# Fitting an antibody to a charged face of a PadR domain

A surface rich in arginine and lysine is an awkward thing to bind. Covering its charges strips away their water, so a binder has to offer polar partners in return while also fitting the aromatic and aliphatic side chains between them. That was the problem posed by this target, a transcription regulator PadR N-terminal domain-containing protein from Actinomycetota.

Target sequence: MTSRPSEATEWLDELVIGWVEVHKKSMTTVVLLRIVAEHGPVPAATIGTHYTRRTGWTLNERGLYRTLKRLTGSGLLHLEQVRVARTGLPRHDYRLTDLGERYLERLEGVLDSVG

Starting antibody Fv: VH: EVQLVESGGGLVQPGGSLRLSCAASGFTFSDYDMNWVRQAPGKGLEWVGEIDNLPPLYTTHYAESVKGRFTISRDDSKNSLYLQMNSLKTEDTAVYYCARDGGDYFDPKSSDGGFDPWGQGTTVTVSS VL: DIVMTQTPLSLSVTPGQPASISCKSSQSLDYDNVSLFVNWVLQKPGQSPQRLIYEASNRASGVPDRFSGSGSGTDFTLKISRVEAEDVGVYYCMQDFLLTTFGQGTKLEIK

The predicted pose of the binder on its target:
């Protein structure tokens, strides 16, 4: 015999879901910067794979590229065009800038202090 | 129905200031990035700038032609997007559109690209 | 900035005939052959722009299947298999990978 969730349990689930959505949004920048710090220069598709592996969350393709665009536009990432050796087609790789490294370091400090 | 409505356009002298508003309805405004696009009389579309939906910064980016003079902001509690235009020039004369961009990055249902919908536009005329 | 160059800038087409519009970007918009950030927008006379195609080849909701997009790298194409009177307007390609930029527009008219 299965028990039905109470109204309190359903409300709690809604509160938790709301908090998780905020947490995902706030942590995405940190996780993407960590990935680029460890694996850069690195293309967006590879960043996306690492993101899912580390967090269990999946950014949709547009969300991943738009976030990388913002980080690049803010001076935290550098985007460079390279040629794929097998096909000769251009590919864009991301690496941290000096500002990006410093920003990540500051964010890690904040995260450690919250505890 | 998903809808965007611009307002605040008008006639202003060069060097003046004007603030445009874009009121959103029919969707969760705080989940979406937003853009301003303009169209000078008889000309094509020109992107003005964007603002993301990600606290705490709500990062903005601007076309070079408006950088330093225009500021995009949003108030998610009012479902509203704003464009503050300062130091206006005659070449800023245009119809100004707001357009919705990317949705919830974690929802595959909202992954179908951006610039949908567009508002109806508000006209800004900068002349002596 | 990535420059988007459309050709032709004007088309005059007999109803029922095909039309094709080319768009070329100053940088590749193709990442690992899976990421395309080219969109096509139509502005009908007296109206606001409306989205036609996103991610180079996907039709937006409500867009007839006579519209198709294709391309990769720097070369993208919008095709209309059979032009109808309601298709009149200005067609813009655009990219939103980096700071958004629009092509110059292609005005489509009926002969």
């Amino acid at each position: 015999m299965t028990s039905r969730p109470s109204e309190a349990t359903e409300w709690l689930d809604e509160l938790v879901i709301g908090w998780v959505e905020v947490h995902k949004k706030s942590m995405t920048t940190v996780v993407l910067l960590r990935i680029v710090a460890e694996h850069g220069p690195v293309p967006a598709a590879t960043i996306g794979t690492h993101y899912t592996r580390r967090t269990g969350w999946t950014l949709n393709e547009r969300g991943l590229y738009r976030t990388l665009k913002r980080l690049t536009g803010s001076g935290l990432l550098h985007l460079e065009q390279v040629r794929v050796a097998r096909t000769g087609l251009p590919r864009h790789d991301y690496r941290l800038t000096d500002l990006g490294e410093r920003y990540l370091e500051r964010l890690e400090g904040v995260l450690d202090s919250v505890g | 129905e998903v809808q965007l409505v611009e307002s605040g356009g008008g006639l202003v002298q060069p060097g003046g200031s004007l603030r445009l508003s874009c009121a959103a309805s029919g969707f969760t405004f705080s989940d979406y990035d937003m853009n301003w696009v303009r169209q000078a009389p008889g000309k094509g579309l020109e992107w003005v700038g964007e603002i993301d939906n990600l606290p705490p910064l709500y990062t903005t980016h601007y076309a070079e032609s408006v950088k330093g003079r225009f500021t995009i902001s949003r108030d998610d509690s009012k479902n509203s997007l704003y464009l503050q235009m300062n130091s206006l020039k005659t070449e800023d004369t245009a119809v100004y559109y707001c357009a919705r961009d990317g949705g919830d990055y974690f929802d595959p249902k909202s992954s179908d690209g951006g610039f949908d919908p567009w508002g109806q536009g508000t006209t800004v005329t900068v002349s002596s | 900035d990535i420059v988007m160059t459309q050709t032709p800038l004007s088309l005059s087409v007999t109803p029922g005939q095909p039309a094709s519009i080319s768009c070329k970007s100053s940088q590749s918009l193709d990442y690992d052959n899976v990421s395309l950030f080219v969109n096509w927008v139509l502005q009908k006379p007296g109206q606001s722009p409306q989205r036609l195609i996103y991610e180079a080849s996907n039709r937006a909701s409500g867009v007839p299947d006579r519209f198709s997009g294709s391309g990769s790298g720097t070369d993208f194409t919008l095709k209309i298999s059979r032009v109808e009177a309601e298709d009149v307007g200005v067609y813009y390609c655009m990219q939103d990978f980096l700071l958004t930029t629009f092509g110059q527009g292609t005005k489509l008219e009926i002969k």

All structures and outcomes here were computed, and none was tested experimentally. Antibody residues are labelled HC (heavy chain) or LC (light chain) and numbered sequentially along each chain; unlabelled residues belong to the target.

In the starting model, antibody carboxylates paired with Lys25, Arg62, Arg66, Lys69 and Arg70. CDR-H3 lay against Leu59 and Asn60, while LC aromatic rings gathered around Tyr65. Each variant was built from and compared with the best design so far, the working design.

## 1. HC Tyr105Phe and LC Tyr31Phe

HC Tyr105Phe with LC Tyr31Phe left predicted affinity about the same. Without its hydroxyl, the CDR-H3 ring lost hydrogen bonds to Arg66 and Arg70 but picked up Thr28, Tyr51 and Leu64, keeping its backbone pairing with Asn60. In CDR-L1, LC Phe31 retained His92 and let go of Tyr65. New packing may have offset the lost polar contacts. Neither substitution was kept.

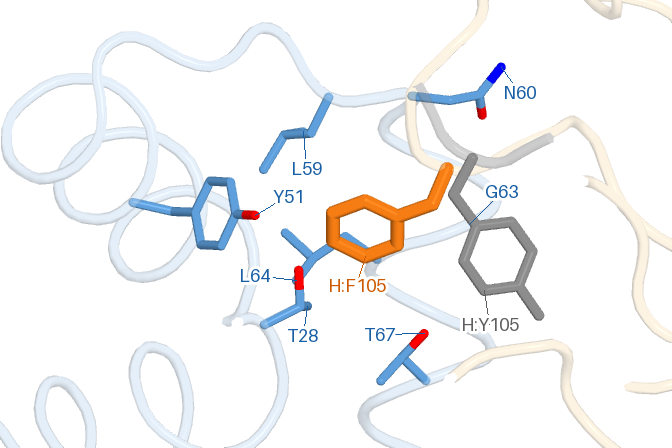
HC Tyr105Phe near Thr28, Tyr51 and Asn60, with the old side chain gray, the new one orange and target residues blue. Dashes in these pictures mark polar contacts in a single prediction; the text goes by what most predictions agree on, which may be fewer bonds.

## 2. HC Asp101Glu and LC Tyr31Asp

The calculation was indifferent to HC Asp101Glu plus LC Tyr31Asp. The longer CDR-H3 acid preserved the salt bridges to Arg62 and Arg66, suggesting some latitude in reach. LC Asp31 still touched Tyr65 and His92 and added a hydrogen bond to the His92 backbone. The working design stayed as it was.

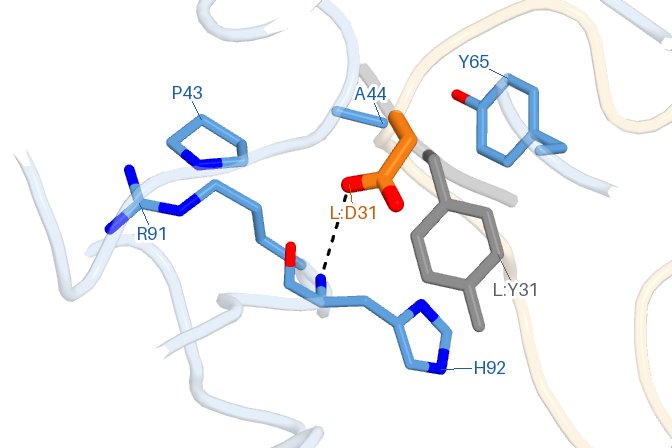
LC Tyr31Asp beside Tyr65, Arg91 and His92.

## 3. LC Tyr31Asp and LC Leu98Tyr

Combining LC Tyr31Asp with LC Leu98Tyr was predicted to be harmless, without being helpful. The aspartate traded Tyr65 for Arg91 and hydrogen-bonded to His92. In CDR-L3, LC Tyr98 only grazed Lys69, as the leucine had, so its larger ring found little to do. Both were set aside.

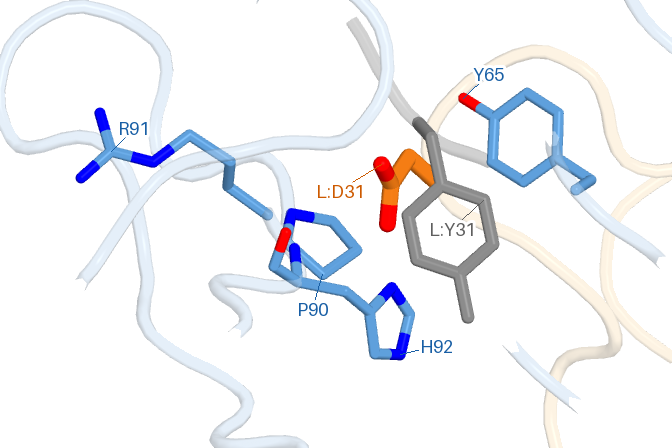
LC Tyr31Asp with Tyr65, Pro90, Arg91 and His92.

## 4. HC Tyr105Asp and LC Asp96Gly

The variant carrying HC Tyr105Asp and LC Asp96Gly was predicted to bind about as well as the working design and was not adopted. HC Asp105 gave up much of the ring's packing and formed a salt bridge to Arg66, while HC Asp101 lost its own. LC Gly96 surrendered the bridge to Arg62 and made a backbone hydrogen bond to Lys69, and LC Glu55 took up Arg62. The arginines appeared simply to have changed partners.

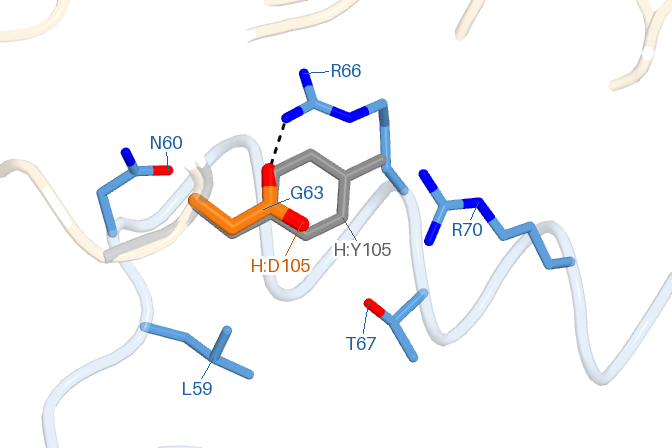
HC Tyr105Asp among Asn60, Gly63, Arg66 and Arg70.

## 5. HC Phe106Trp and LC Phe37Met

Predicted binding was essentially unchanged by HC Phe106Trp and LC Phe37Met. The CDR-H3 indole kept Lys24 and Leu59, exchanged Trp57 for Lys25 and Thr28, and hydrogen-bonded to Tyr51 where phenylalanine had packed. In CDR-L1, methionine leaned on Arg62 in place of Tyr65. These looked like even trades, and neither was carried forward.

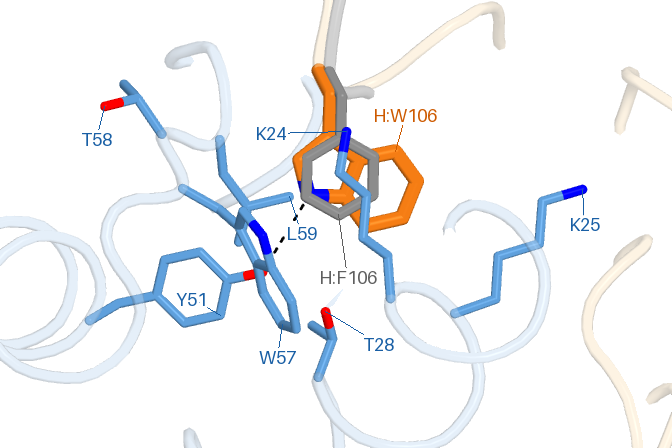
HC Phe106Trp surrounded by Lys24, Lys25, Thr28, Tyr51 and Leu59.

## 6. HC Asp33Glu and HC Ser110Gln

HC Asp33Glu with HC Ser110Gln was neither favored nor disfavored by the calculation. The CDR-H1 glutamate maintained the bridges to Arg66 and Arg70 and rested against the latter, while HC Gln110 remained at the fringe of Asn60. Contacts appeared elsewhere, including HC Leu54 with Thr67, but brought no predicted benefit. The pair was dropped.

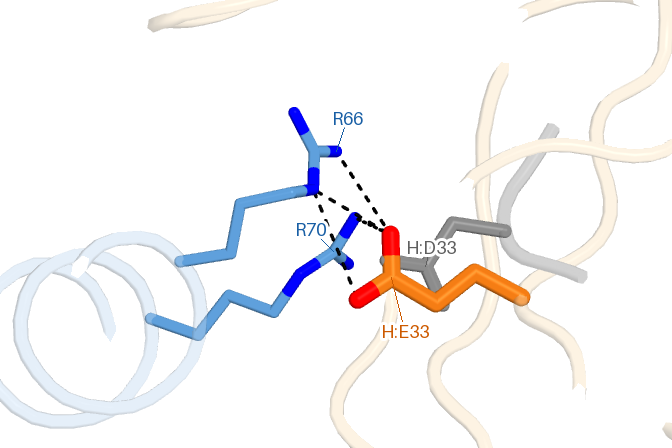
HC Asp33Glu facing Arg66 and Arg70.

## 7. HC Gly113Tyr and LC Val34Met

Introducing HC Gly113Tyr and LC Val34Met made no clear difference to predicted affinity. The new CDR-H3 ring lay against Arg62, which glycine had scarcely reached, and LC position 34 had no lasting target contact before or after. There was apparently room for a ring, but the starting sequence remained the working design.

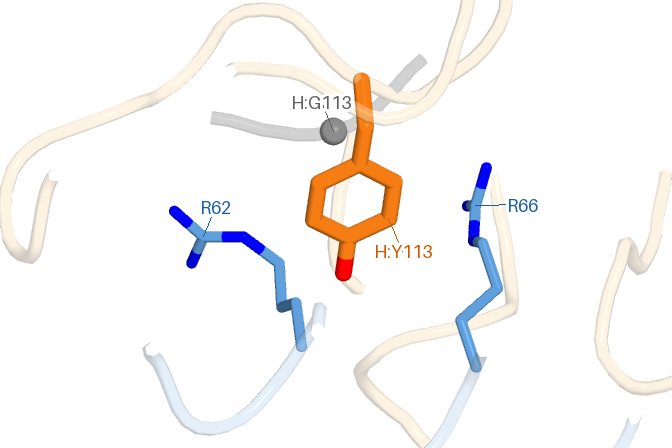
HC Gly113Tyr near Arg62 and Arg66, with the old binder overlaid on the new pose.

## 8. HC Asn53Val and LC Asp32Val

HC Asn53Val together with LC Asp32Val was predicted to strengthen binding. In CDR-L1, an aspartate that had only brushed Arg91 became a valine resting on Tyr65, a natural partner for a nonpolar side chain. In CDR-H2, HC Val53 lost a marginal contact with Lys25.

Neighbours shifted too. HC Pro55 reached Thr29, LC Tyr31 reached Leu79 and LC Asp30 hydrogen-bonded to His92, while HC Leu54 left Lys25 and HC Tyr105 left Leu59. The gain could have come from direct packing or loop adjustment, so neither valine can be credited alone. Both entered the working design.

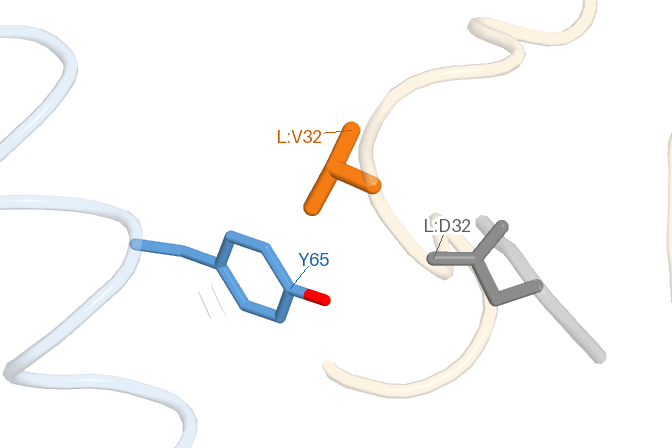
LC Asp32Val beside Tyr65, with the old binder overlaid on the new pose.

## 9. HC Asp107Asn and HC Pro108Ile

Predicted affinity held steady with HC Asp107Asn and HC Pro108Ile. These CDR-H3 positions lost a backbone hydrogen bond to Asn60 and packing against Thr58, leaving only glancing contacts. HC Tyr105 gained a hydrogen bond to Arg70, which may have compensated. Neither substitution was retained.

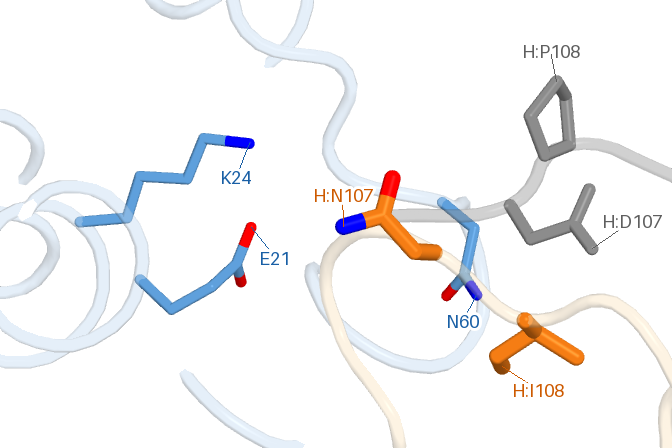
HC Asp107Asn and HC Pro108Ile near Glu21, Lys24 and Asn60, with the old binder overlaid on the new pose.

## 10. LC Tyr31Lys and LC Leu36Phe

LC Tyr31Lys plus LC Leu36Phe was disfavored by the calculation and discarded. LC Phe36 preserved the leucine's contacts and added packing against Arg62. The lysine, however, lost Leu79, while LC Asp30 lost its hydrogen bond to His92 and LC Phe97 came away from Tyr65. A positive charge plausibly suited this basic surface poorly, although its effect was not isolated.

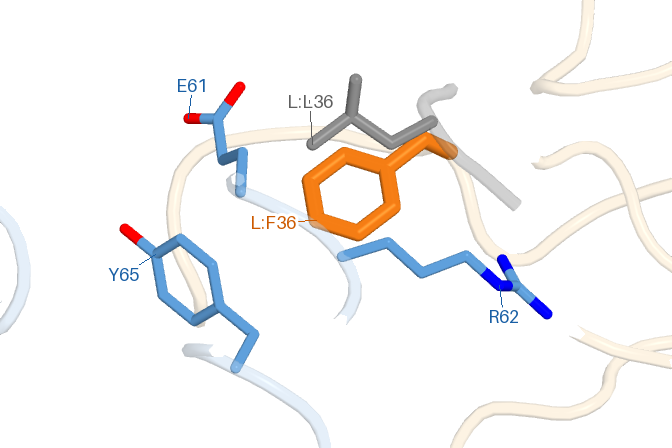
LC Leu36Phe with Glu61, Arg62 and Tyr65.

## 11. HC Phe106Tyr and LC Phe37Asp

Predicted affinity was lower with HC Phe106Tyr and LC Phe37Asp. The tyrosine kept the existing packing and added a hydrogen bond to Thr28. LC Phe37 had spanned Arg62, Tyr65 and Arg66, whereas aspartate touched only Tyr65 and bridged neither arginine. Losing that broad ring may have been costly, as may removing water from the new hydroxyl. Both substitutions were rejected.

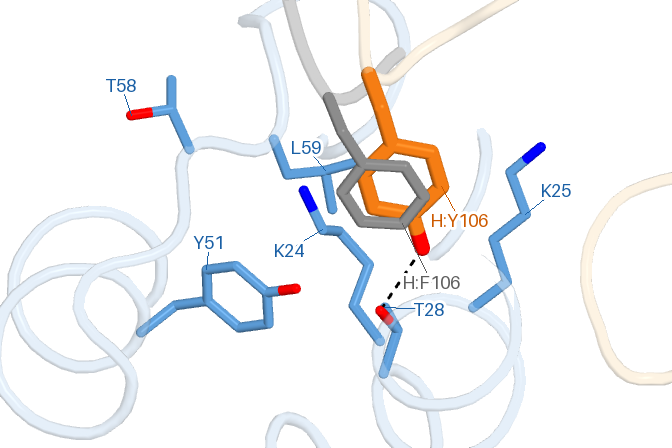
HC Phe106Tyr near Lys24, Lys25, Thr28 and Leu59.

## 12. LC Tyr31Asp and LC Phe97Leu

With LC Tyr31Asp and LC Phe97Leu, the antibody was predicted to bind better. The aspartate gave up Leu79, stayed against His92 and formed a salt bridge with Lys69. In CDR-L3, leucine covered Tyr65, Arg66 and Lys69 as phenylalanine had, though a backbone hydrogen bond to Lys69 disappeared.

The same aspartate had made no such bridge in variants 2 and 3. Its value may therefore have depended on its surroundings, now including LC Val32 and LC Leu97. This variant became the working design.

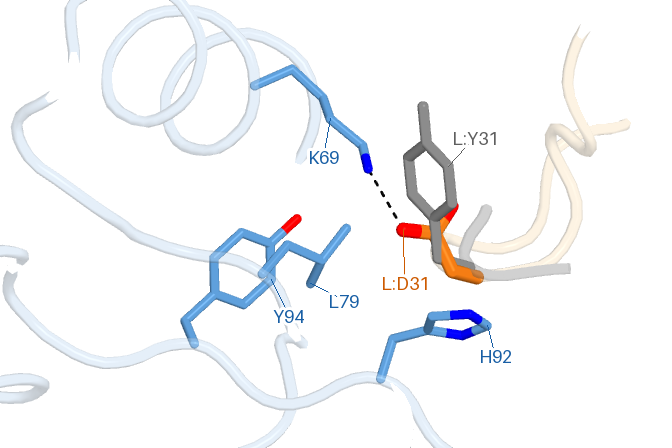
LC Tyr31Asp among Lys69, Leu79, His92 and Tyr94.

## 13. HC Gly113Tyr and LC Asp31Leu

HC Gly113Tyr with LC Asp31Leu was predicted to weaken binding sharply. The tyrosine again met Arg62. Leucine touched Tyr65 and His92 but could not replace the Lys69 salt bridge. LC Leu97 also lost Arg66 and Lys69, and LC Phe37 lost Arg66. Because HC Gly113Tyr had been tolerated in variant 7, removing the acid was the likelier cause, though the backgrounds differed. Neither change survived.

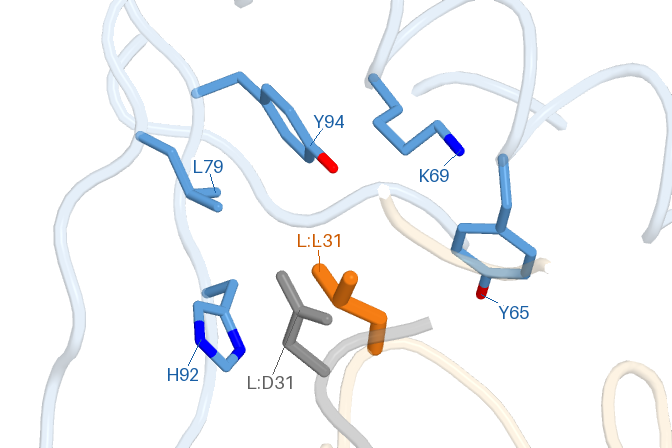
LC Asp31Leu near Tyr65, Lys69 and His92.

## 14. HC Phe106Tyr and LC Leu36Tyr

The pairing of HC Phe106Tyr and LC Leu36Tyr was predicted to be harmful and was abandoned. HC Tyr106 added contact with Lys25 and again hydrogen-bonded to Thr28. LC Tyr36 kept Glu61 but lost Tyr65 and the backbone hydrogen bond to Arg62, which could explain the decline. Still, both variants containing HC Tyr106 were disfavored, so it may have shared responsibility.

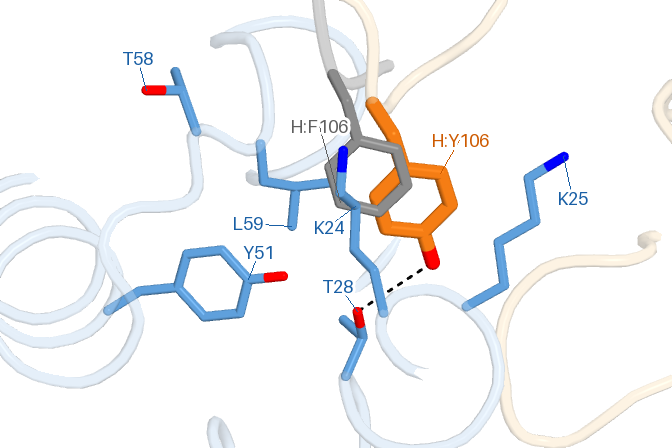
HC Phe106Tyr with Lys24, Lys25, Thr28, Tyr51 and Leu59.

## 15. LC Val34Phe and LC Leu98Tyr

Predicted affinity was higher with LC Val34Phe and LC Leu98Tyr, and both were kept. Where leucine had merely skimmed Lys69 and Arg70, tyrosine settled against both and against Gly73. LC Asp31 also gained Leu79. A broad ring can cover the hydrocarbon stems of basic side chains, and the intervening substitutions may have allowed a fit missing in variant 3. LC Phe34, like the valine, made no persistent target contact, so the contacts did not explain any contribution from it.

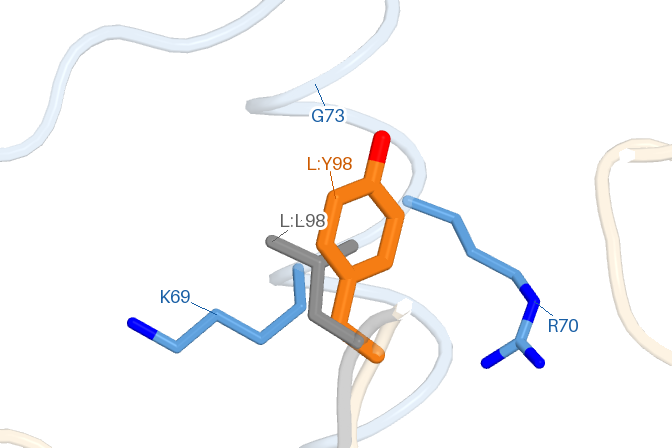
LC Leu98Tyr beside Lys69, Arg70 and Gly73.

## What this target wants from a binder

The best design overall was variant 15: VH: EVQLVESGGGLVQPGGSLRLSCAASGFTFSDYDMNWVRQAPGKGLEWVGEIDVLPPLYTTHYAESVKGRFTISRDDSKNSLYLQMNSLKTEDTAVYYCARDGGDYFDPKSSDGGFDPWGQGTTVTVSS VL: DIVMTQTPLSLSVTPGQPASISCKSSQSLDDVNFSLFVNWVLQKPGQSPQRLIYEASNRASGVPDRFSGSGSGTDFTLKISRVEAEDVGVYYCMQDLYLTTFGQGTKLEIK

It carried HC Asn53Val and the LC substitutions Tyr31Asp, Asp32Val, Val34Phe, Phe97Leu and Leu98Tyr. It was predicted to bind far better than the starting antibody, with moderate confidence in the modelled interface.

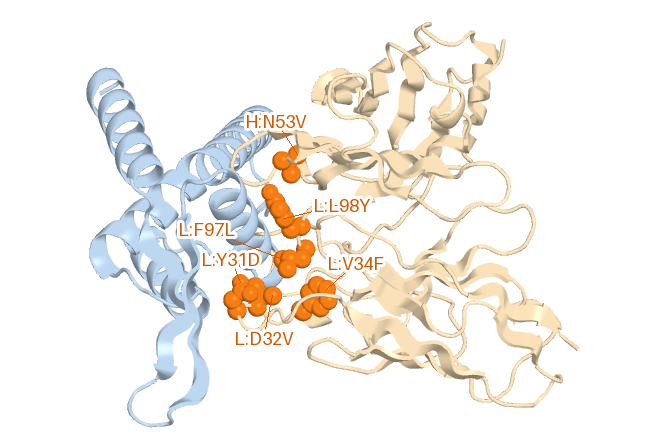
The final complex, with the target pale blue, the binder pale orange and side chains that differ from the start shown as orange spheres.

The predictions favored acids placed within reach of particular basic residues: HC Asp31 at Lys25, HC Asp33 and HC Asp101 at Arg66, HC Asp101 and LC Asp96 at Arg62, HC Glu50 and HC Asp52 at Arg70, and LC Asp31 at Lys69.

Between those charges, they favored nonpolar cover. LC Val32, LC Phe37 and LC Leu97 surrounded Tyr65, and LC Tyr98 lay across Lys69 and Arg70. CDR-H3 held Asn60 through its backbone, which may explain why HC position 105 tolerated different side chains, while HC Phe106 supplied a ring against Lys24 and Leu59.

Because substitutions came in pairs, the warnings are provisional. The calculation disfavored variants with lysine or leucine at LC position 31, aspartate at LC position 37, or tyrosine at LC position 36 or HC position 106. Extra negative charge or bulk was not enough in itself: the predictions favored a carboxylate that found a partner while the surrounding packing stayed largely intact.